Designing a minibinder against a YopX domain protein

How can a small protein cover exposed isoleucines, prolines and aromatic rings while satisfying the polar side chains and backbone groups between them? This site on a YopX protein domain-containing protein from Flavobacteriales poses that problem to a 65-residue minibinder. Every structure and outcome here is a computed prediction, untested by experiment.

Target: MTAQIGEILLIDHQQYIIAEQPLHNYFKKLDHPPYFTPPSPTCWRGYYGKWELRDDELFLINFKGYLDDLNEVDLAYLFPGQEDVFAKWYSGIVKIPQGKLINFNQLTHTSIYEEDLMLCFENGKLIDYIVHSNCTNSEREVEI

Starting binder: SPIYLIFEYKGETVRAEFLMAEEVTFQGKTYYAYNVQDDDGEFYVLIFDKKGNLVEAERLNDLFQ

Predicted structure:
Amino acid sequence: MTAQIGEILLIDHQQYIIAEQPLHNYFKKLDHPPYFTPPSPTCWRGYYGKWELRDDELFLINFKGYLDDLNEVDLAYLFPGQEDVFAKWYSGIVKIPQGKLINFNQLTHTSIYEEDLMLCFENGKLIDYIVHSNCTNSEREVEI
Amino acid sequence: SPIYLIFEYKGETVRAEFLMAEEVTFQGKTYYAYNVQDDDGEFYVLIFDKKGNLVEAERLNDLFQ
Repeated sequence: MTAQIGEILLIDHQQYIIAEQPLHNYFKKLDHPPYFTPPSPTCWRGYYGKWELRDDELFLINFKGYLDDLNEVDLAYLFPGQEDVFAKWYSGIVKIPQGKLINFNQLTHTSIYEEDLMLCFENGKLIDYIVHSNCTNSEREVEI
Repeated sequence: SPIYLIFEYKGETVRAEFLMAEEVTFQGKTYYAYNVQDDDGEFYVLIFDKKGNLVEAERLNDLFQ
């Protein structure tokens, strides 16, 4: 398994795609996590999440999962009786590419943007964010 | 300069910026998966077979409808 479709993260009404899977950390804590079945080549995990950052808190706002025989389940399956779910279980870093496209490597099929915004979460709360530049600061004489 | 793809989705023509692509294997077959974003900010996944045929297109938000 090489590439998987990302999940949607909303920030200030803008949509971003993230490669991280915050629900994986939740499922790891369950005694009997659901067994999801891949619905397509791009979703080996068998589910999709949709997330929103609200006042520095990470919320799961939608979910689609595929069980045995590809029977579909939604957010209520994981969290009955709740609407949007605060991701209190999640600690980790979420990377958001931003800025202009500065490089494309045809051999690796990789798009490289000016910056990566690194969102640092602790127990569902954004505690820091760091911008990593993908441009070399000391070498601007070569056109990419 | 962004790369744009033009494709049909549910009867509409969509123009979307290429974000990334990767080769994937599923049930013994090779596919090429493209992540793209249209001018309204909607993300799509486009799946091509080895012959270059578009075999699947999905707007990510439609998964939750």

Each trial mutates the running best, initially the starting binder. Mutated residues always belong to the binder, and the residues they contact belong to the target.

Q: Binder A21 grazes target H109, V24 rests on A3, N35 brushes I5, and V45 covers I5 and T42. What would you expect A21E, V24I, N35F and V45I together to do to binding?

A: They are predicted to weaken it. No reliable bound arrangement emerges. All four side chains grow, so crowding is possible, but no single mutation can be blamed.

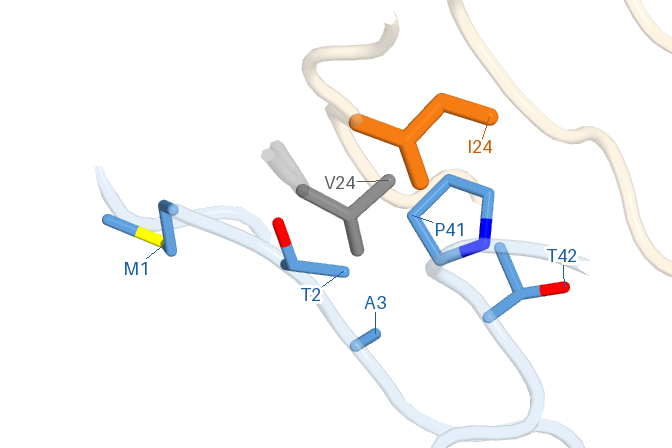
V24I near target A3, P41 and T42, with the old side chain gray, the new one orange and target residues blue. These views use one predicted model apiece and draw its polar contacts as dashes; some don't hold up in repeat predictions, and the text doesn't count them.

Q: L19 skims target S111 and Y113, V45 covers I5 and T42, N61 hydrogen-bonds to Q15 and K50, and L63 contacts Y48 and K64. Is complex formation favoured or disfavoured by L19S, V45E, N61M and L63H?

A: Disfavoured, in the model, and the new contacts are uncertain. Placing a charge beside target I5 and removing a hydrogen-bonding amide may both be costly.

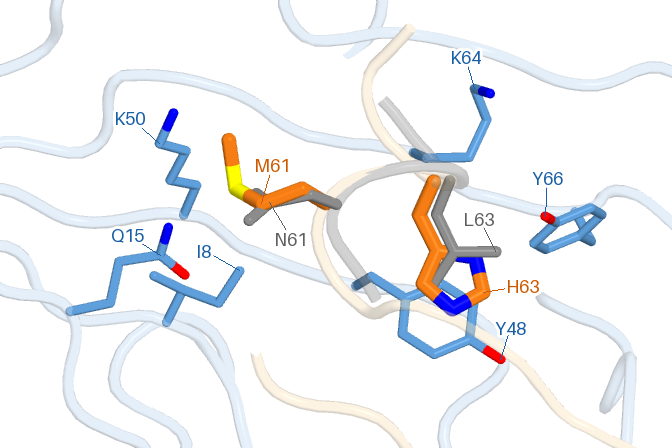
N61M and L63H near target Q15, Y48, K50 and K64.

Q: E22H, E23N, V24Y and Y31E alter three residues along target T2 and A3, and a tyrosine against target P41. I need a binder at least as good as the running best. Does this variant clear that bar?

A: No, it is predicted to fall short, with no dependable placement. One possible cost is losing the Y31 ring, since aromatic faces pair well with proline.

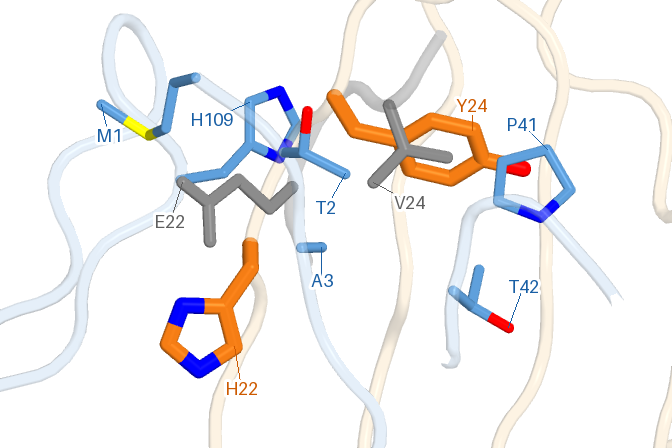
V24Y and E22H near target T2, A3, P41 and H109.

Q: V45 touches target I5 and T42, and L60 touches I5 and I8. Claim: V45L with L60Y makes a better binder. Agree or disagree?

A: Disagree; predicted binding is worse. The model cannot settle where the binder sits. Perhaps the space around these isoleucines cannot take the added bulk.

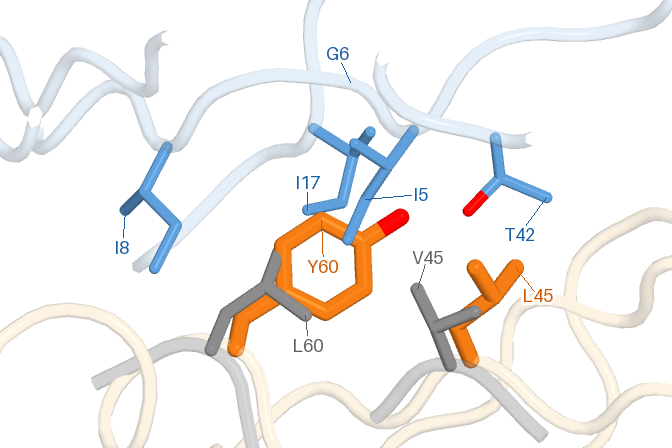
L60Y and V45L near target I5, I8, I17 and T42.

Q: A21 grazes target H109, V24 meets A3, the G41 backbone hydrogen-bonds to Q15, and L60 meets I5 and I8. True or false: A21N, V24L, G41N and L60M together weaken binding.

A: True, as modelled. Without a trustworthy complex, contacts cannot explain why. The starting binder remains the running best.

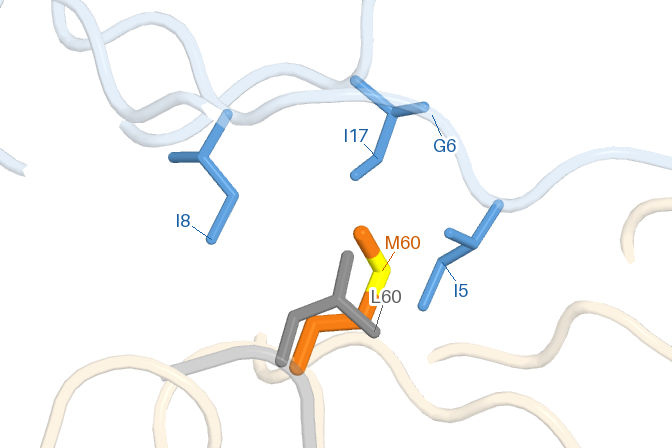
L60M near target I5, G6, I8 and I17.

Q: Loop residue Q27 has no steady contact, while F43 in strand 4 lies against target Q15, Y16 and I17. What should Q27R with F43L do to binding, if anything?

A: The prediction is much stronger binding, and this becomes the running best. L43 keeps those neighbours and adds target I8, while R27 only brushes P38. Binder F18, L19 and M20 gain contacts with target L101, Y113 and I17, respectively. Leucine may let the sheet seat more closely, though this trial does not separate the two mutations.

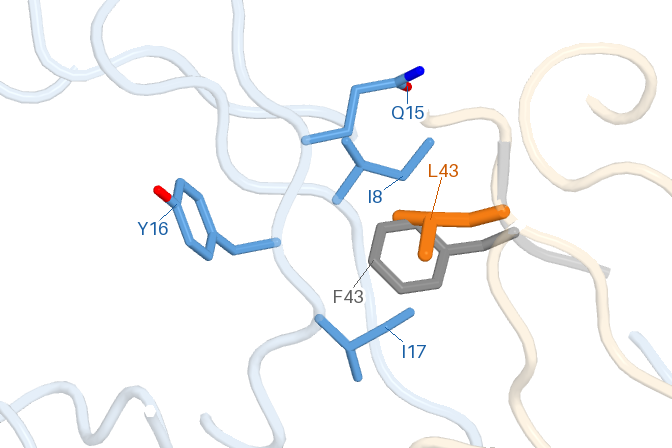
F43L near target I8, Q15, Y16 and I17.

Q: A21 in strand 2 now rests against target H109. Does A21S favour or disfavour complex formation?

A: Neither; predicted binding is about the same, and alanine stays. Serine hydrogen-bonds to the H109 backbone, which may just repay the cost of taking its hydroxyl out of water.

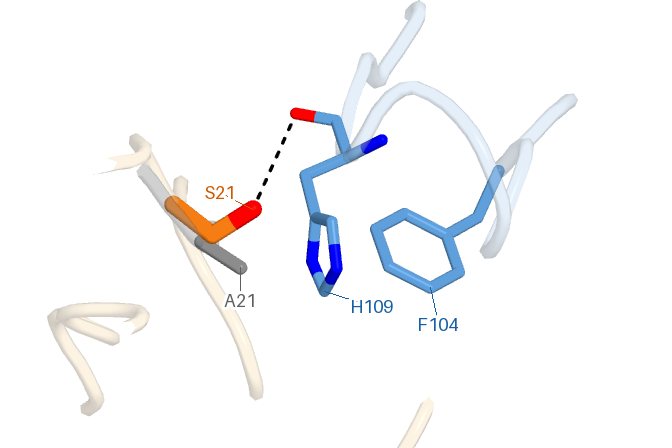
A21S near target F104 and H109.

Q: L5 has no steady contact, E56 hydrogen-bonds to target S40 and T42, L60 touches I8, and N61 hydrogen-bonds to Q15 and K50. Does a variant with L5I, E56M, L60I and N61E at least match the running best?

A: No, its computed binding falls short. I60 still touches target I8 and E61 forms a salt bridge with K50, but M56 merely rests against S40 and T42, and binder positions 41 and 61 lose their bonds to Q15. The lost hydrogen bonds may outweigh the new charge pair.

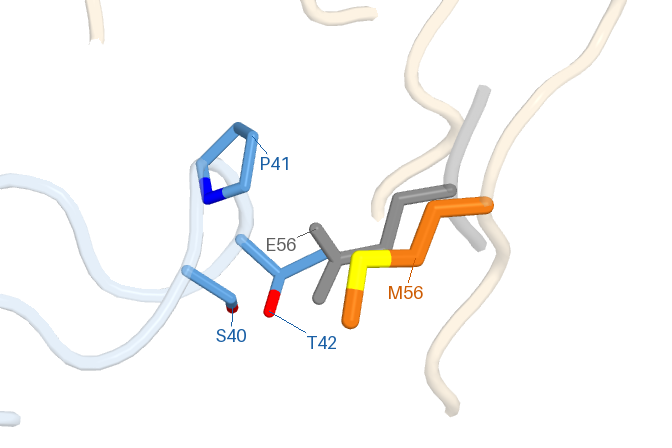
E56M near target S40, P41 and T42.

Q: The L19 backbone bonds to target Y113, I47 covers P41 and T42, E56 bonds to S40 and T42, and F64 nestles among target residues 48–50 and 62–64. Claim: L19F, I47V, E56Y and F64M improve binding. Agree or disagree?

A: Disagree; predicted binding is far worse, with no convincing complex. Losing the F64 ring and the E56 carboxylate are plausible causes, but neither is isolated.

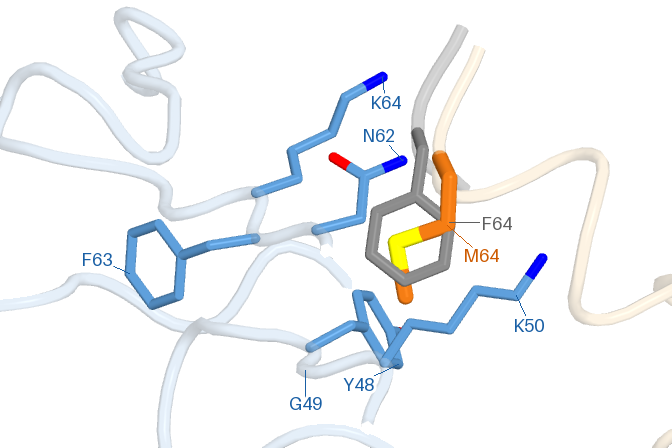
F64M near target Y48, K50, N62 and K64.

Q: L19 in strand 2 hydrogen-bonds to target Y113 through its backbone. True or false: L19G weakens binding.

A: True, and the predicted loss is large. That bond survives, but binder M20, A21 and V24 lose target I17, H109 and W44, respectively, as nearby contacts shift. Glycine's flexibility probably unsettles the strand.

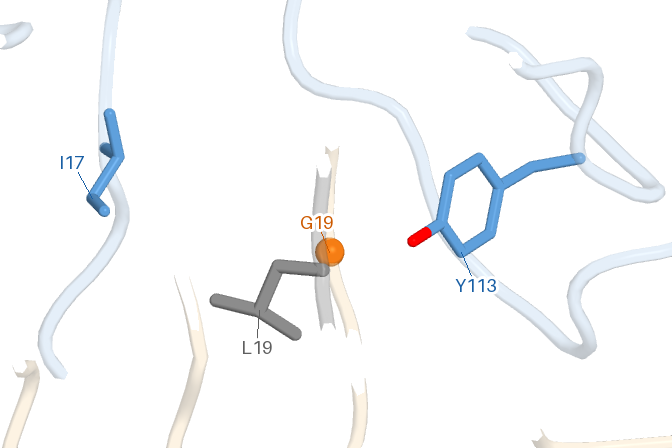
L19G near target I17 and Y113.

Q: E22 in strand 2 leans on target Q4. What would you expect from E22N?

A: Stronger predicted binding, so it is carried forward. Asparagine touches target A3 and Q4 and hydrogen-bonds to the Q4 backbone. A short, neutral amide may fit this stretch better in the present design.

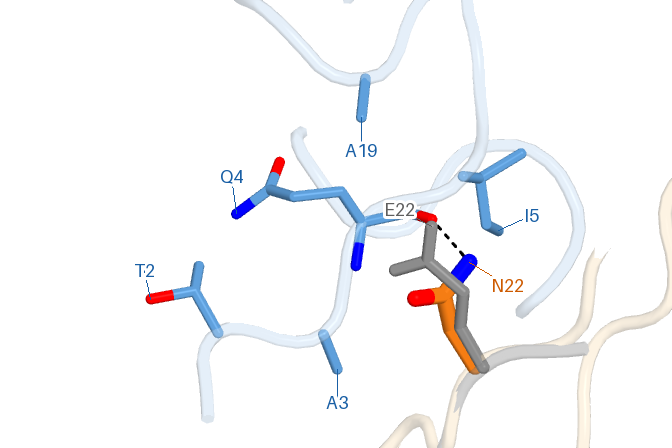
E22N near target A3, Q4 and I5.

Q: Loop residue P2 has no steady contact, while N22 holds target A3 and Q4. Is complex formation favoured or disfavoured by P2A with N22E?

A: Disfavoured, by prediction. E22 bonds to the backbone of target Q4 and I5 and touches W44, while binder V24 loses I5 and Y34 loses F104. The result fits a reversal of the previous gain, although P2A may contribute.

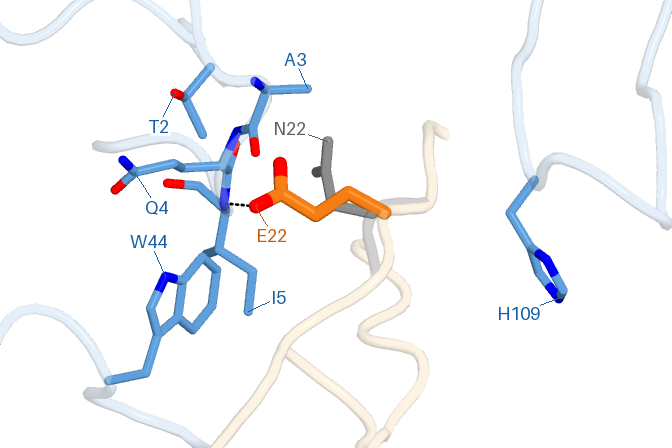
N22E near target Q4, I5 and W44.

Q: In the helix, L60 touches target I8 and Y48, while L63 touches Y48 and bonds through its backbone to K64. I need binding no weaker than the running best. Does L60F with L63E qualify?

A: No, it falls far short in the model, and its placement is unresolved. A ring at 60 may crowd the site, as tyrosine may have earlier, and glutamate may cover target Y48 poorly.

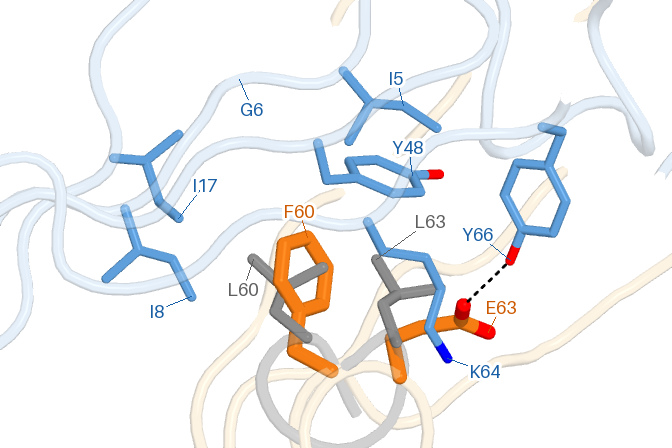
L60F and L63E near target I8, Y48 and K64.

Q: F18 lies against target L101, F104 and S111, and I47 against P41 and T42. Claim: F18N with I47T beats the running best. Agree or disagree?

A: Disagree; it is expected to bind far worse. N18 retains only a backbone bond to target Y113, T47 loses P41, and binder L19 and N22 lose hydrogen bonds. Smaller polar side chains probably leave both nonpolar patches poorly covered.

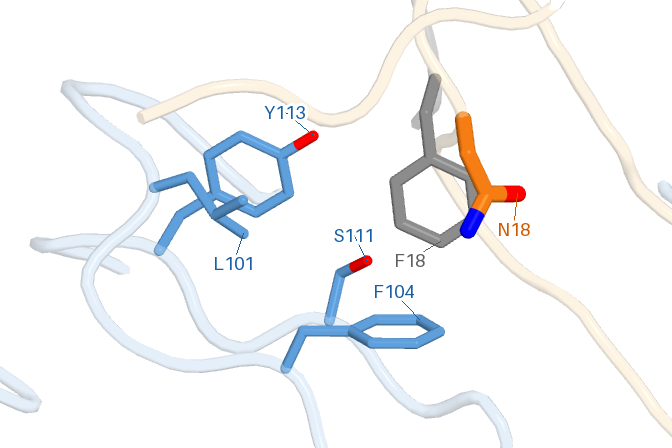
F18N near target L101, F104, S111 and Y113.

Q: L43 sits against target I8, Q15 and I17. True or false: L43F makes a weaker binder.

A: True, far weaker as computed. Phenylalanine touches target Q15, Y16 and I17 but loses I8, and binder I3 loses target L101 and F104. This reversal isolates leucine's value and suggests that the rigid ring shifts how the whole sheet sits.

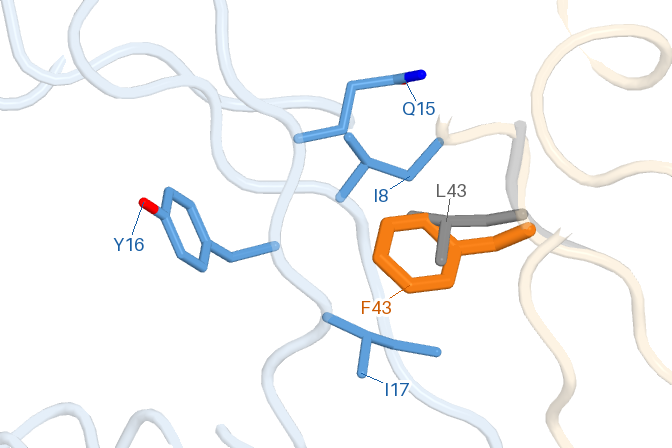
L43F near target I8, Q15, Y16 and I17.

Q: The binder's terminal Q65 makes a backbone hydrogen bond to target K64. What would Q65R do to binding, if anything?

A: Probably nothing, the model suggests, so glutamine stays. Arginine keeps the same bond, which presumably depends little on the side chain.

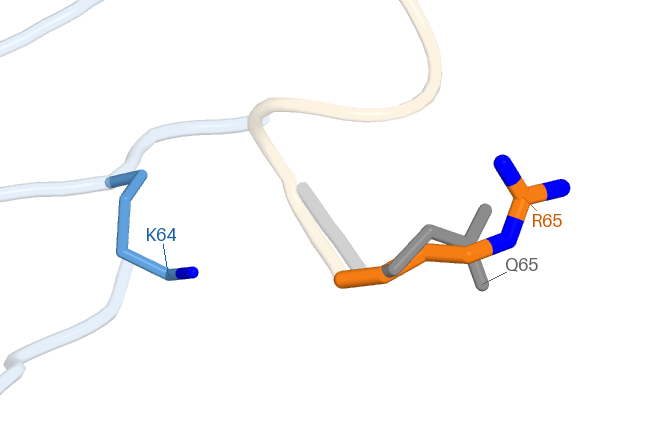
Q65R beside target K64.

Q: L5, I6 and K29 lack steady contacts, while N22 holds target A3 and Q4. Do L5F, I6T, N22E and K29I favour or disfavour the complex?

A: They are predicted to favour it, and all four enter the running best. E22 bonds to the backbone of target Q4 and I5, the other three still lack steady contacts, and binder V24, A33 and V45 lose I5. The same E22 bonds appear in an earlier, weaker prediction, so contacts do not explain the gain. The other mutations may act through the binder's fold.

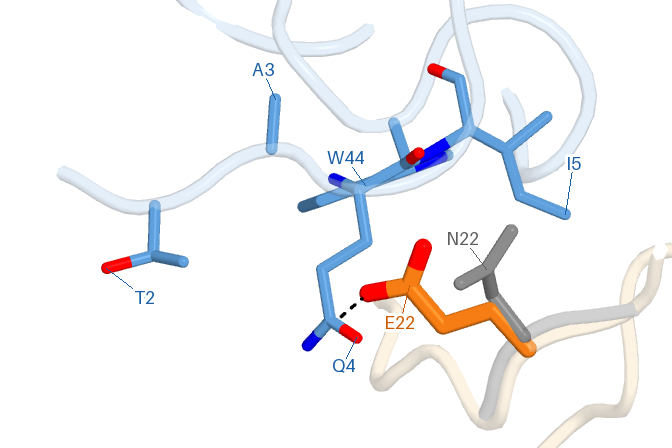
N22E near target A3, Q4, I5 and W44.

Q: Y31 rests on target P41, while E56 hydrogen-bonds to S40 and touches T42. Is a variant with Y31I and E56D at least as good as the running best?

A: No, predicted binding is far worse. I31 still touches target P41, but D56 has no steady contact and binder E22 loses its hydrogen bonds. Aspartate is probably too short to reach S40, though losing the tyrosine may also matter.

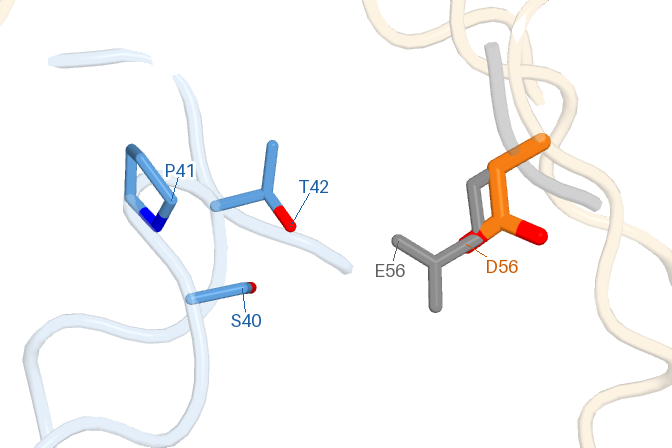
E56D near target S40, P41 and T42.

The overall best carries L5F, I6T, Q27R, K29I and F43L. It has a confidently modelled interface and is predicted to bind far better than the start.

Final binder: SPIYFTFEYKGETVRAEFLMAEEVTFRGITYYAYNVQDDDGELYVLIFDKKGNLVEAERLNDLFQ

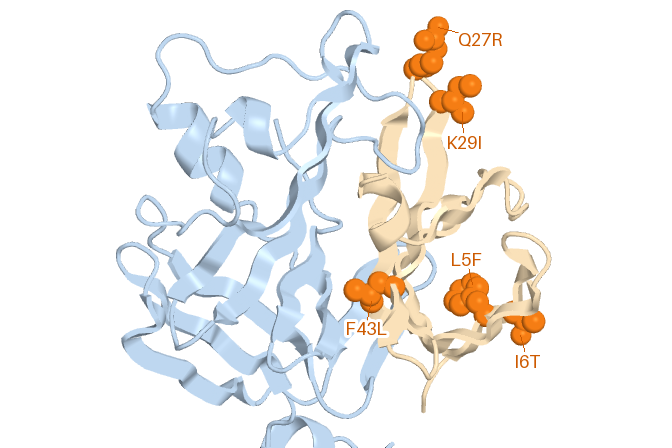
The final complex, with the target pale blue, the binder pale orange and side chains that differ from the start as orange spheres.

The predictions favour a sheet and helix that cover the target's nonpolar patches with closely sized side chains. The clearest preferences are leucine over phenylalanine at binder position 43, against target I8 and I17, and leucine over glycine at 19. Combined mutations suggest, less directly, keeping binder F18 against target L101 and F104, Y31 and I47 against P41, V45 against T42, L60 against I8, and L63 and F64 around Y48.

For polar contacts, they favour the reach of binder E56 toward target S40 and the amide of N61 toward Q15 and K50, again on evidence from combined mutations. Binder position 22 accepts asparagine or glutamate, with asparagine ahead when compared alone, while 21 tolerates serine and 65 arginine. The changes to avoid are glycine at 19, phenylalanine at 43 and, more tentatively, rings at 60, polar or charged replacements over the nonpolar patches, and a shorter acid at 56.